The starting design is a 92-residue minibinder whose first two helices are joined by a loop, and the modelling finds no dependable way to seat it on its target, a heavy metal-binding domain-containing protein from Neolewinella. All structures and binding effects here come from computation, not experiment.

Target sequence: MLTTTVDQLTTHHITQYLGVVSGSSIIGGEERGLLAAALGAAADGIPAPYERLEREARLRAMDHMRQQAELVGGQAIVGLQIKHELLDASRQITLVLALGTAVKLQGW

Starting binder: SERKRPERLVDRIIKYAIKAVKKQAKRRGIKKIGKALKRQLDLLKEILKPFLIKKGYTEEEAEKVLEKSIRNQTKKNLSPEQLKDYEEEVNN

Modelled complex:
């Protein structure tokens, strides 16, 4: 599904705004350990890099958002925002939130 | 105590999610957020319930903590009109 950070599409005309769609995921200190164990990385005892965990969480949040857009009949998502909220003083838990607006396109 | 820290974290995550949905809707001039907010909060319950169980809550306790947090945070952070819209979606 076409997804953009801008409020409009230069290649398509928006015919209908269907509403806000969103998805979320959590990155935590224990999630980092659990993910490493699930992937078998514990064989060498090294936790997965934060950048990979963040990317995977971001993609999960976006996938959930796209699923909601499909359920409401959306053909694209405009105004994509990816937000990270560090919810622990030690930064052990991070919320990744994907937000956008589901739309219908002309000729689609 | 030991349970107060996970519950405060749940409250912060739910509050943040409500505010983020409100901000996105405001930027688009969308007045009705109840459906989107219900979907977001249902998803967060699914993610946060295993976290609470791992912290020693039973499934029933975790569900009660999440429902209480959602109820309190929606009442605190939604306008009366938005709260009515949200509650209609929950009850349908």
């Amino acid at each position: 599904m076409l997804t953009t950070t801008v409020d409009q599409l230069t290649t398509h005309h928006i015919t209908q705004y269907l509403g806000v769609v969103s998805g979320s995921s959590i990155i935590g200190g224990e999630e980092r350990g659990l993910l490493a164990a699930a992937l078998g990385a514990a064989a060498d005892g090294i936790p997965a890099p934060y950048e990979r965990l963040e990317r995977e969480a971001r993609l999960r949040a976006m996938d959930h958002m796209r699923q909601q857009a499909e359920l409401v009949g959306g053909q694209a998502i405009v105004g994509l925002q990816i937000k990270h909220e560090l919810l622990d003083a030690s930064r052990q838990i991070t919320l990744v939130l994907a937000l956008g607006t589901a739309v219908k396109l002309q000729g689609w | 105590s030991e349970r107060k820290r996970p519950e405060r974290l749940v409250d912060r995550i739910i509050k943040y999610a409500i505010k983020a949905v409100k901000k996105q809707a405001k930027r688009r001039g969308i007045k009705k957020i109840g459906k989107a907010l219900k979907r977001q909060l249902d998803l967060l319950k699914e993610i946060l319930k295993p976290f609470l169980i791992k912290k020693g809550y039973t499934e029933e306790e975790a569900e009660k903590v999440l429902e209480k947090s959602i109820r309190n945070q929606t009442k605190k952070n939604l306008s009366p009109e938005q709260l009515k819209d949200y509650e209609e979606e929950v009850n349908n």

Each candidate is compared with the parent sequence, meaning the best design so far, and every swap is in the binder.

The first candidate carries R28K in helix 1, where the arginine has no assignable partner yet. It is inferior by the score. Neither version settles on the target, so contacts cannot explain the difference.

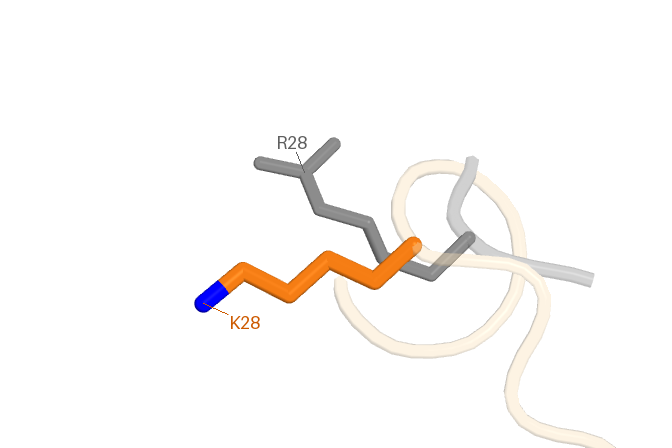
R28K, with no target residue near enough to draw; close-ups show the old side chain in gray, the new one in orange and target residues in blue. Throughout, dashed lines are the polar contacts of just the one model drawn; the discussion ignores those that don't recur across predictions.

Next, Y16L in helix 1 comes with L43Q in helix 2, again with no known contacts to start from. Predicted affinity rises sharply, and this becomes the parent sequence. The binder now has a defined position: L16 rests against target E85, while Q43 lies against target G23 and H64 and hydrogen bonds to target S24, including its backbone. An amide can satisfy polar groups that leucine cannot, and the smaller residue at 16 may fit more easily, but neither swap can be credited alone.

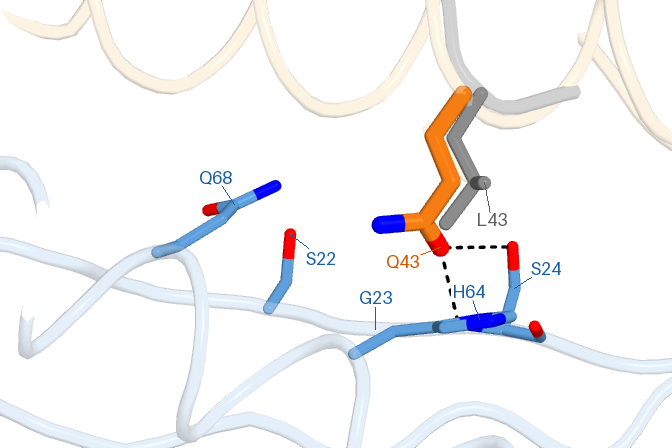
L43Q beside target S22, G23, S24, H64 and Q68.

I47K replaces a helix 2 isoleucine that leans on target S24 and I26. The candidate is predicted to bind far more weakly, and its placement becomes uncertain. A charged tip is probably hard to accommodate against this partly nonpolar patch.

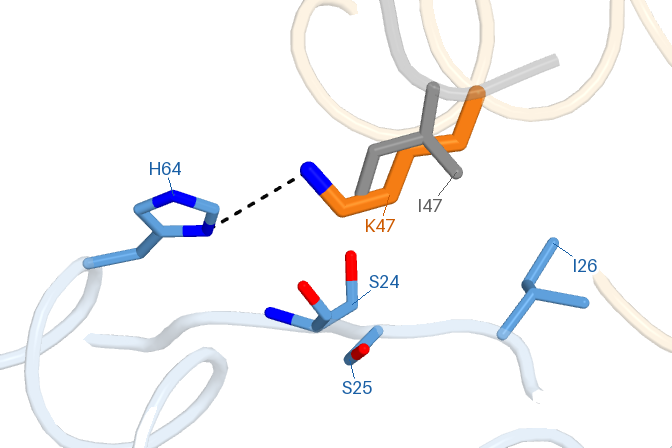
I47K near target S24, I26 and H64.

R28K comes up again, now with the arginine lying against target D7 and forming a salt bridge to it. Predicted affinity falls. Lysine keeps the salt bridge and touches target T101, and binder Q43 gains a hydrogen bond to target H64, so the contacts do not readily explain the drop. Arginine's broad, flat head may simply suit the site better.

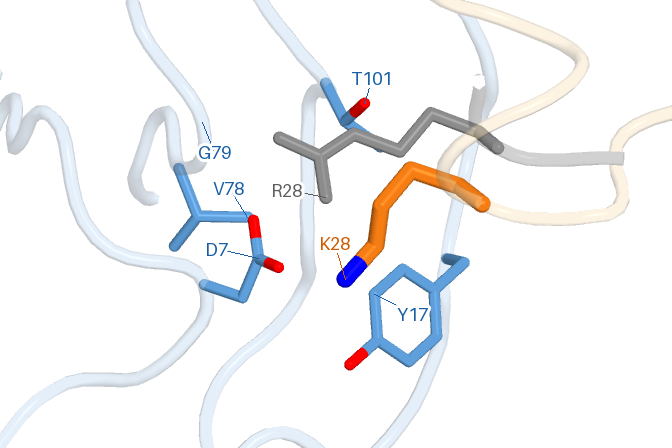
R28K with target D7, Y17 and T101.

Another candidate combines R5A and Q43R. Binder R5, in helix 1, has no steady partner, whereas Q43 bonds to target S24 and touches G23 and H64. The pair is predicted to impair binding severely, and no reliable arrangement remains. A long cation replacing the amide is the likelier cause, though the swaps are not separated.

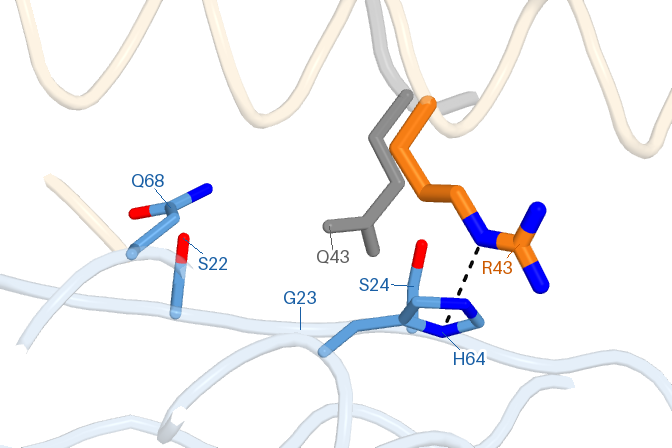
Q43R among target G23, S24, H64 and Q68.

Q24N shortens a helix 1 glutamine that nestles against target V20, L99 and G100 and hydrogen bonds to the backbone of G79. This is far inferior by the score, with no trustworthy docking. Asparagine keeps the amide but, being a methylene shorter, probably cannot deliver it to the same spot.

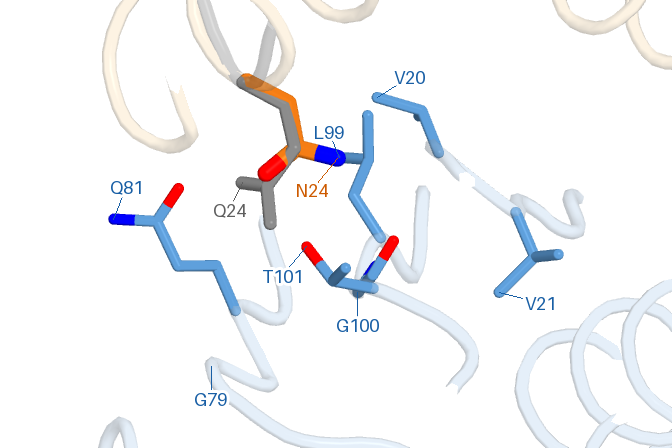
Q24N with target V20, G79, L99 and G100.

Its neighbour A25 only grazes target V20. With A25R, predicted affinity falls steeply and the binder loses its defined position. The light contact may mean that alanine occupies a narrow gap with little room for anything larger.

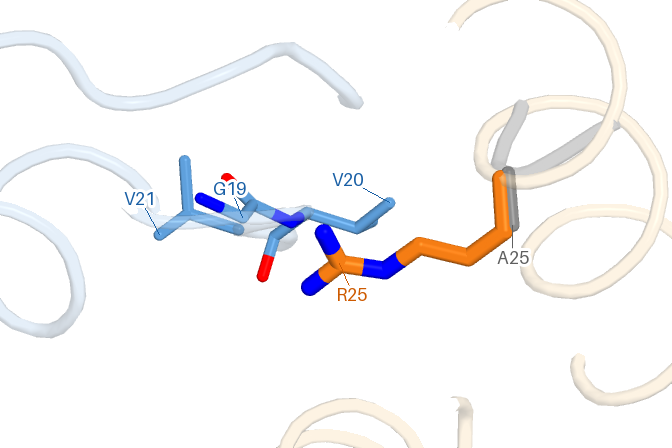
A25R next to target G19, V20 and V21.

I30N and A36E arrive together. I30, in the loop, covers target G19, and A36, in helix 2, sits against target V20. The candidate is predicted to bind much more weakly and cannot be placed with confidence. Both swaps put polar groups where nonpolar ones met the target strand, so either could be responsible.

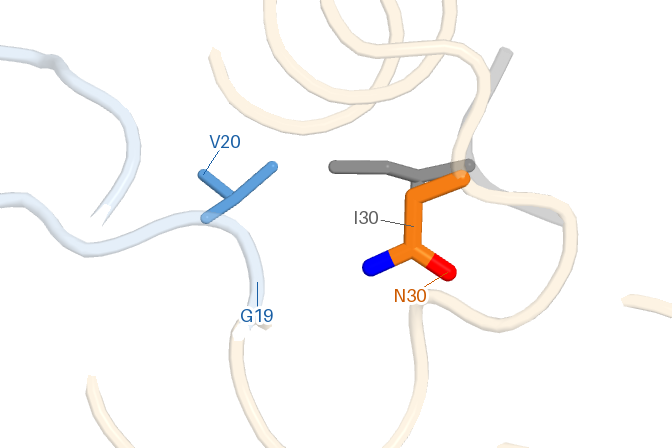
I30N beside target G19 and V20.

I47Y puts an aromatic ring in place of the isoleucine touching target S24 and I26. Predicted affinity drops a long way, and the complex is no longer well defined. Tyrosine is plausibly too bulky and rigid for this space.

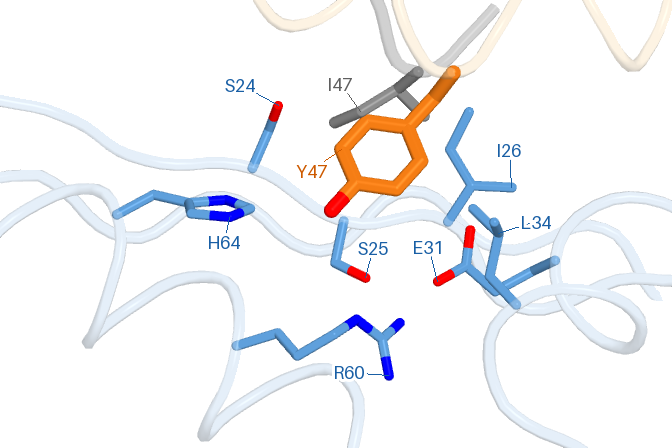
I47Y with target S24, I26, R60 and H64.

Q24R exchanges the glutamine bonded to target G79 and tucked against V20, L99 and G100 for a longer, charged residue. It is predicted to impair binding greatly, leaving the placement unresolved. Arginine can donate hydrogen bonds, but its size and charge probably fit poorly among these nonpolar neighbours.

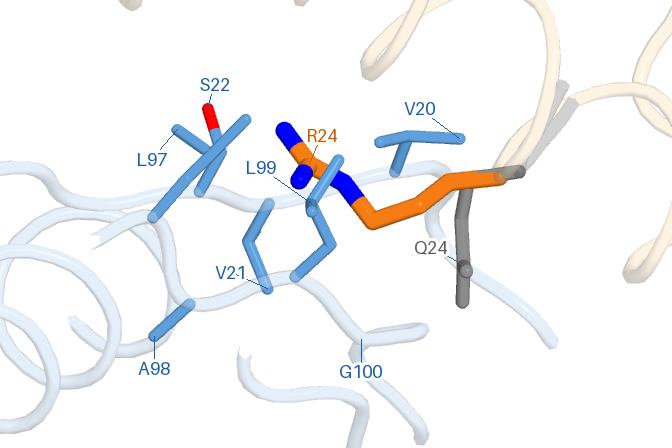
Q24R near target V20, L97, L99 and G100.

In helix 1, I13M alters a residue resting on target L87 and L95. The candidate is predicted to bind more tightly and becomes the parent sequence. Methionine keeps those contacts and also reaches target I26, suggesting that a longer, flexible chain fills this hydrophobic patch better. Binder L16 additionally meets target L95, while binder R5 comes up against the like-charged target R91 and binder R39 loses a hydrogen bond to target Q68.

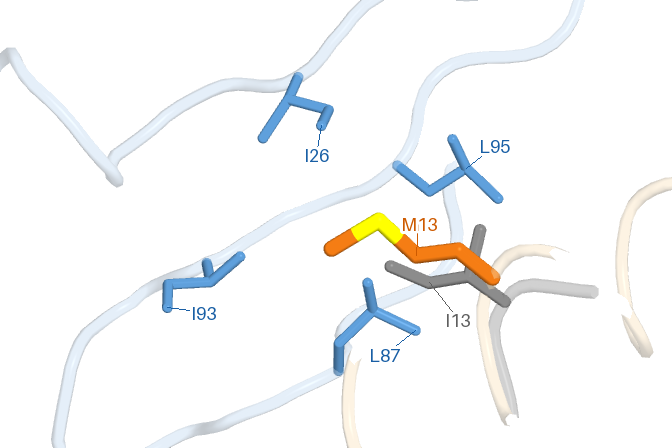
I13M among target I26, L87, I93 and L95.

R12M is paired with A25L, both in helix 1. R12 lies along target L87 and hydrogen bonds to its backbone, and A25 just brushes target V20. The result is far inferior by the score, without a dependable binding position. Methionine cannot reproduce the arginine's bond, and leucine may crowd position 25 as arginine seemed to, but their shares are unknown.

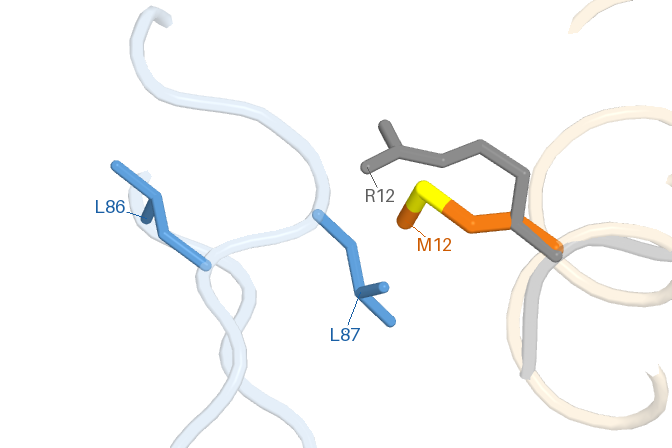
R12M beside target L86 and L87.

I47K returns in the M13 background, where the isoleucine touches target S24, I26 and H64. Predicted affinity falls heavily. This time the binder stays docked, but lysine touches only target I26. Binder Q40 loses its hydrogen bond to target S24, and binder Q43 and R5 lose contact with target H64 and R91 respectively. The charge appears to unsettle the neighbouring helix 2 contacts too.

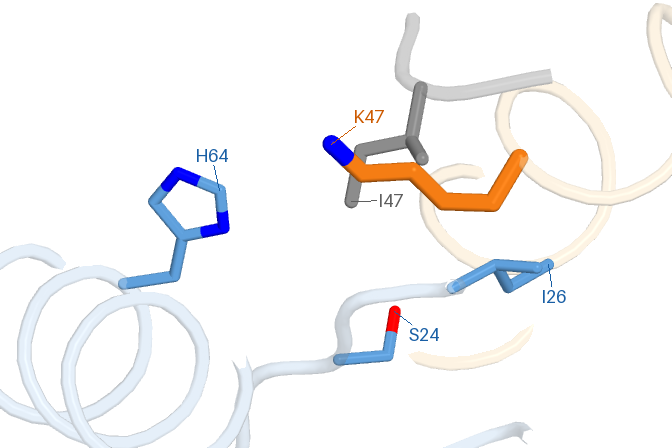
I47K with target S24, I26 and H64.

I47Q gives that same site, against target S24, I26 and H64, a neutral amide. The swap is predicted to improve binding and is carried forward. Glutamine gives up target I26 but stays against S24 and hydrogen bonds to it, its backbone and H64. Binder R39 regains its bond to target Q68, and binder Q40 now touches target G23 and bonds to its backbone, though binder R5 no longer rests on target R91. The site seems to suit a medium-sized, uncharged residue, especially one that satisfies its polar groups.

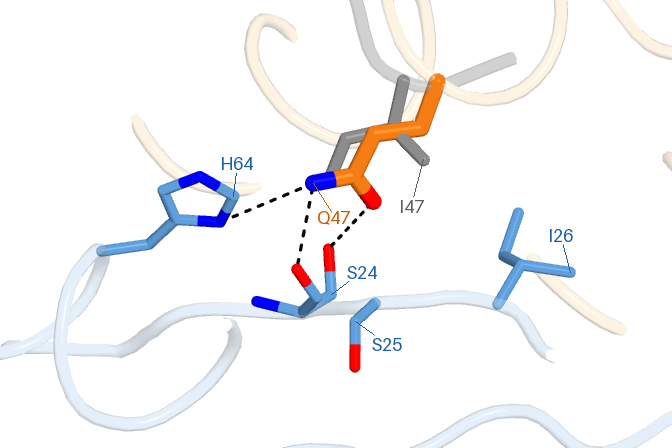
I47Q with target S24, S25, I26 and H64.

Q24I substitutes a branched hydrocarbon for the glutamine that meets target V20, L99, G100 and the G79 backbone. The candidate is predicted to bind far more weakly, with no settled position. Taken with asparagine and arginine, this suggests that the site needs both glutamine's length and its neutral amide.

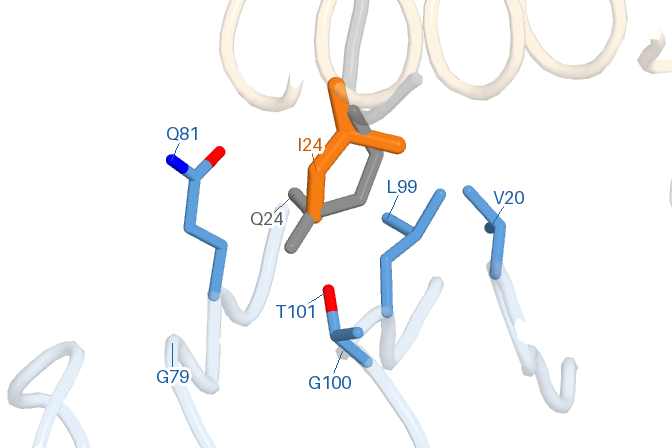
Q24I near target V20, G79, L99 and G100.

Q47A trims the side chain that hydrogen bonds to target S24 and H64. Predicted affinity plunges and the docking becomes unreliable. Alanine presumably offers neither glutamine's bonds nor isoleucine's packing.

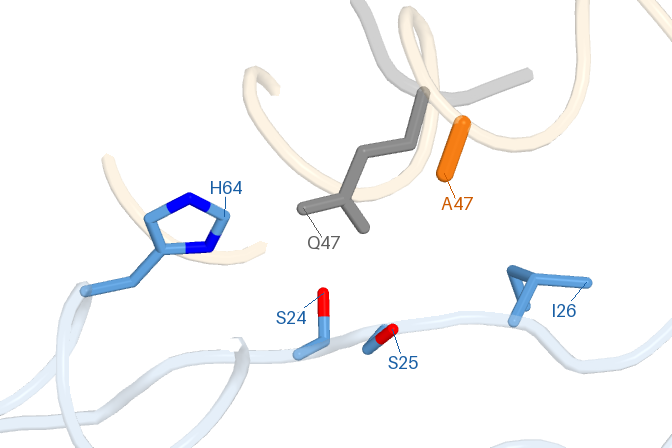
Q47A beside target S24, I26 and H64.

R39I changes a helix 2 arginine that hydrogen bonds to the target V20 backbone and to Q68, which it also lies against. It is far inferior by the score. Isoleucine still touches target Q68 but makes no hydrogen bonds. In helix 1, A20, Q24 and R27 lose packing against target K83, G100 and G79 respectively, so R39 may help position both helices.

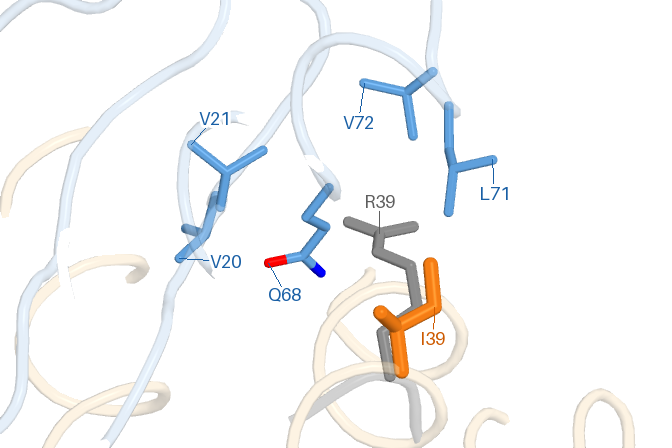
R39I with target V20, Q68, L71 and V72.

K55E reverses the charge of a helix 2 lysine close to the positive target R91. Predicted affinity is essentially unchanged, and the parent sequence keeps K55. Glutamate does form a salt bridge with target R91, and binder R5, L9 and K54 gain contacts with target S90, D88 and E30 respectively. Perhaps water screens these charges at the edge of the interface, so the pairing is worth little.

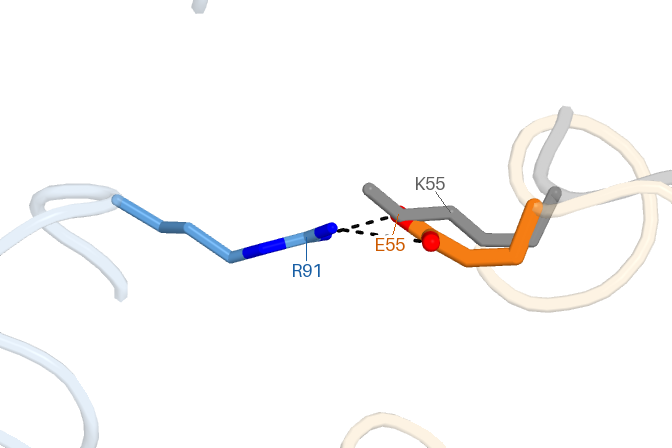
K55E beside target R91.

Q24N is then combined with I30E, altering the glutamine bonded to target G79 and the loop isoleucine over target G19. The pair is predicted to impair binding severely, and the binder has no clear placement. Q24N was already very damaging alone in an earlier parent sequence, so little can be concluded about I30E.

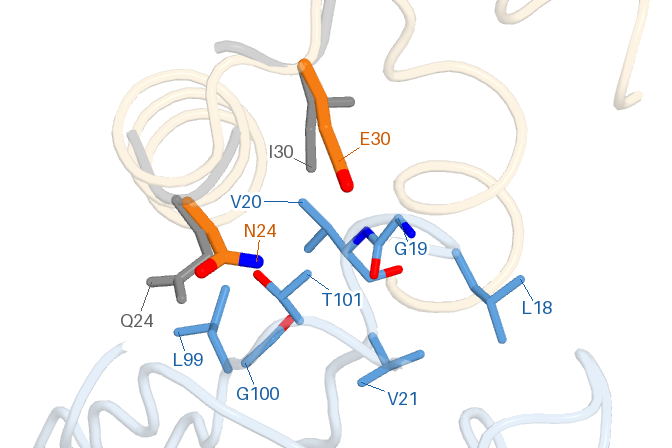
Q24N and I30E with target G19, V20, L99 and G100.

The best design overall carries I13M, Y16L, L43Q and I47Q. It is far superior to the start by the score, and its predicted interface is confident.

Final binder: SERKRPERLVDRMIKLAIKAVKKQAKRRGIKKIGKALKRQLDQLKEQLKPFLIKKGYTEEEAEKVLEKSIRNQTKKNLSPEQLKDYEEEVNN

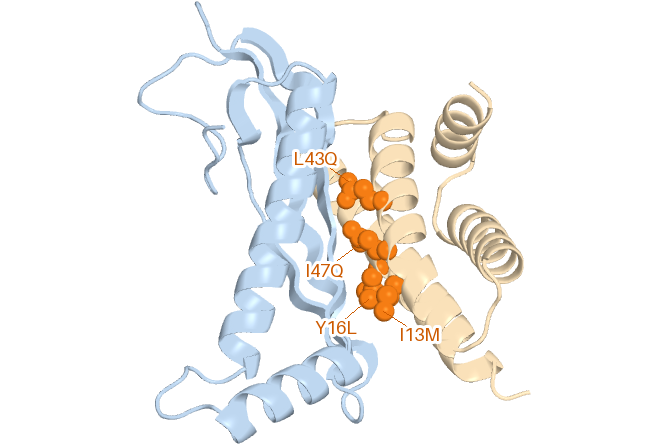
The final complex, with the target pale blue, the binder pale orange and side chains that differ from the start as orange spheres.

For this target, the predictions favor two helices laid across its strands, with nonpolar side chains on the hydrophobic patch and hydrogen bonds to the exposed backbone. In helix 1, that means flexible M13 against target I26, L87 and L95, with L16 alongside. Glutamine is favored at binder position 24, reaching target G79, and arginine over lysine at 28, facing target D7. In helix 2, the neutral amides of Q40, Q43 and Q47 engage the stretch around target S24 and neighbouring H64, while R39 bridges the target V20 backbone and Q68.

The predictions disfavor shortening, charging or removing the amide at binder position 24, enlarging A25, replacing R39 with isoleucine, and putting a positive, aromatic or tiny residue at 47. Keeping binder R12, I30 and A36 looks prudent, although they were changed only alongside other swaps. Pairing a charge with target R91 from position 55 brings no predicted gain.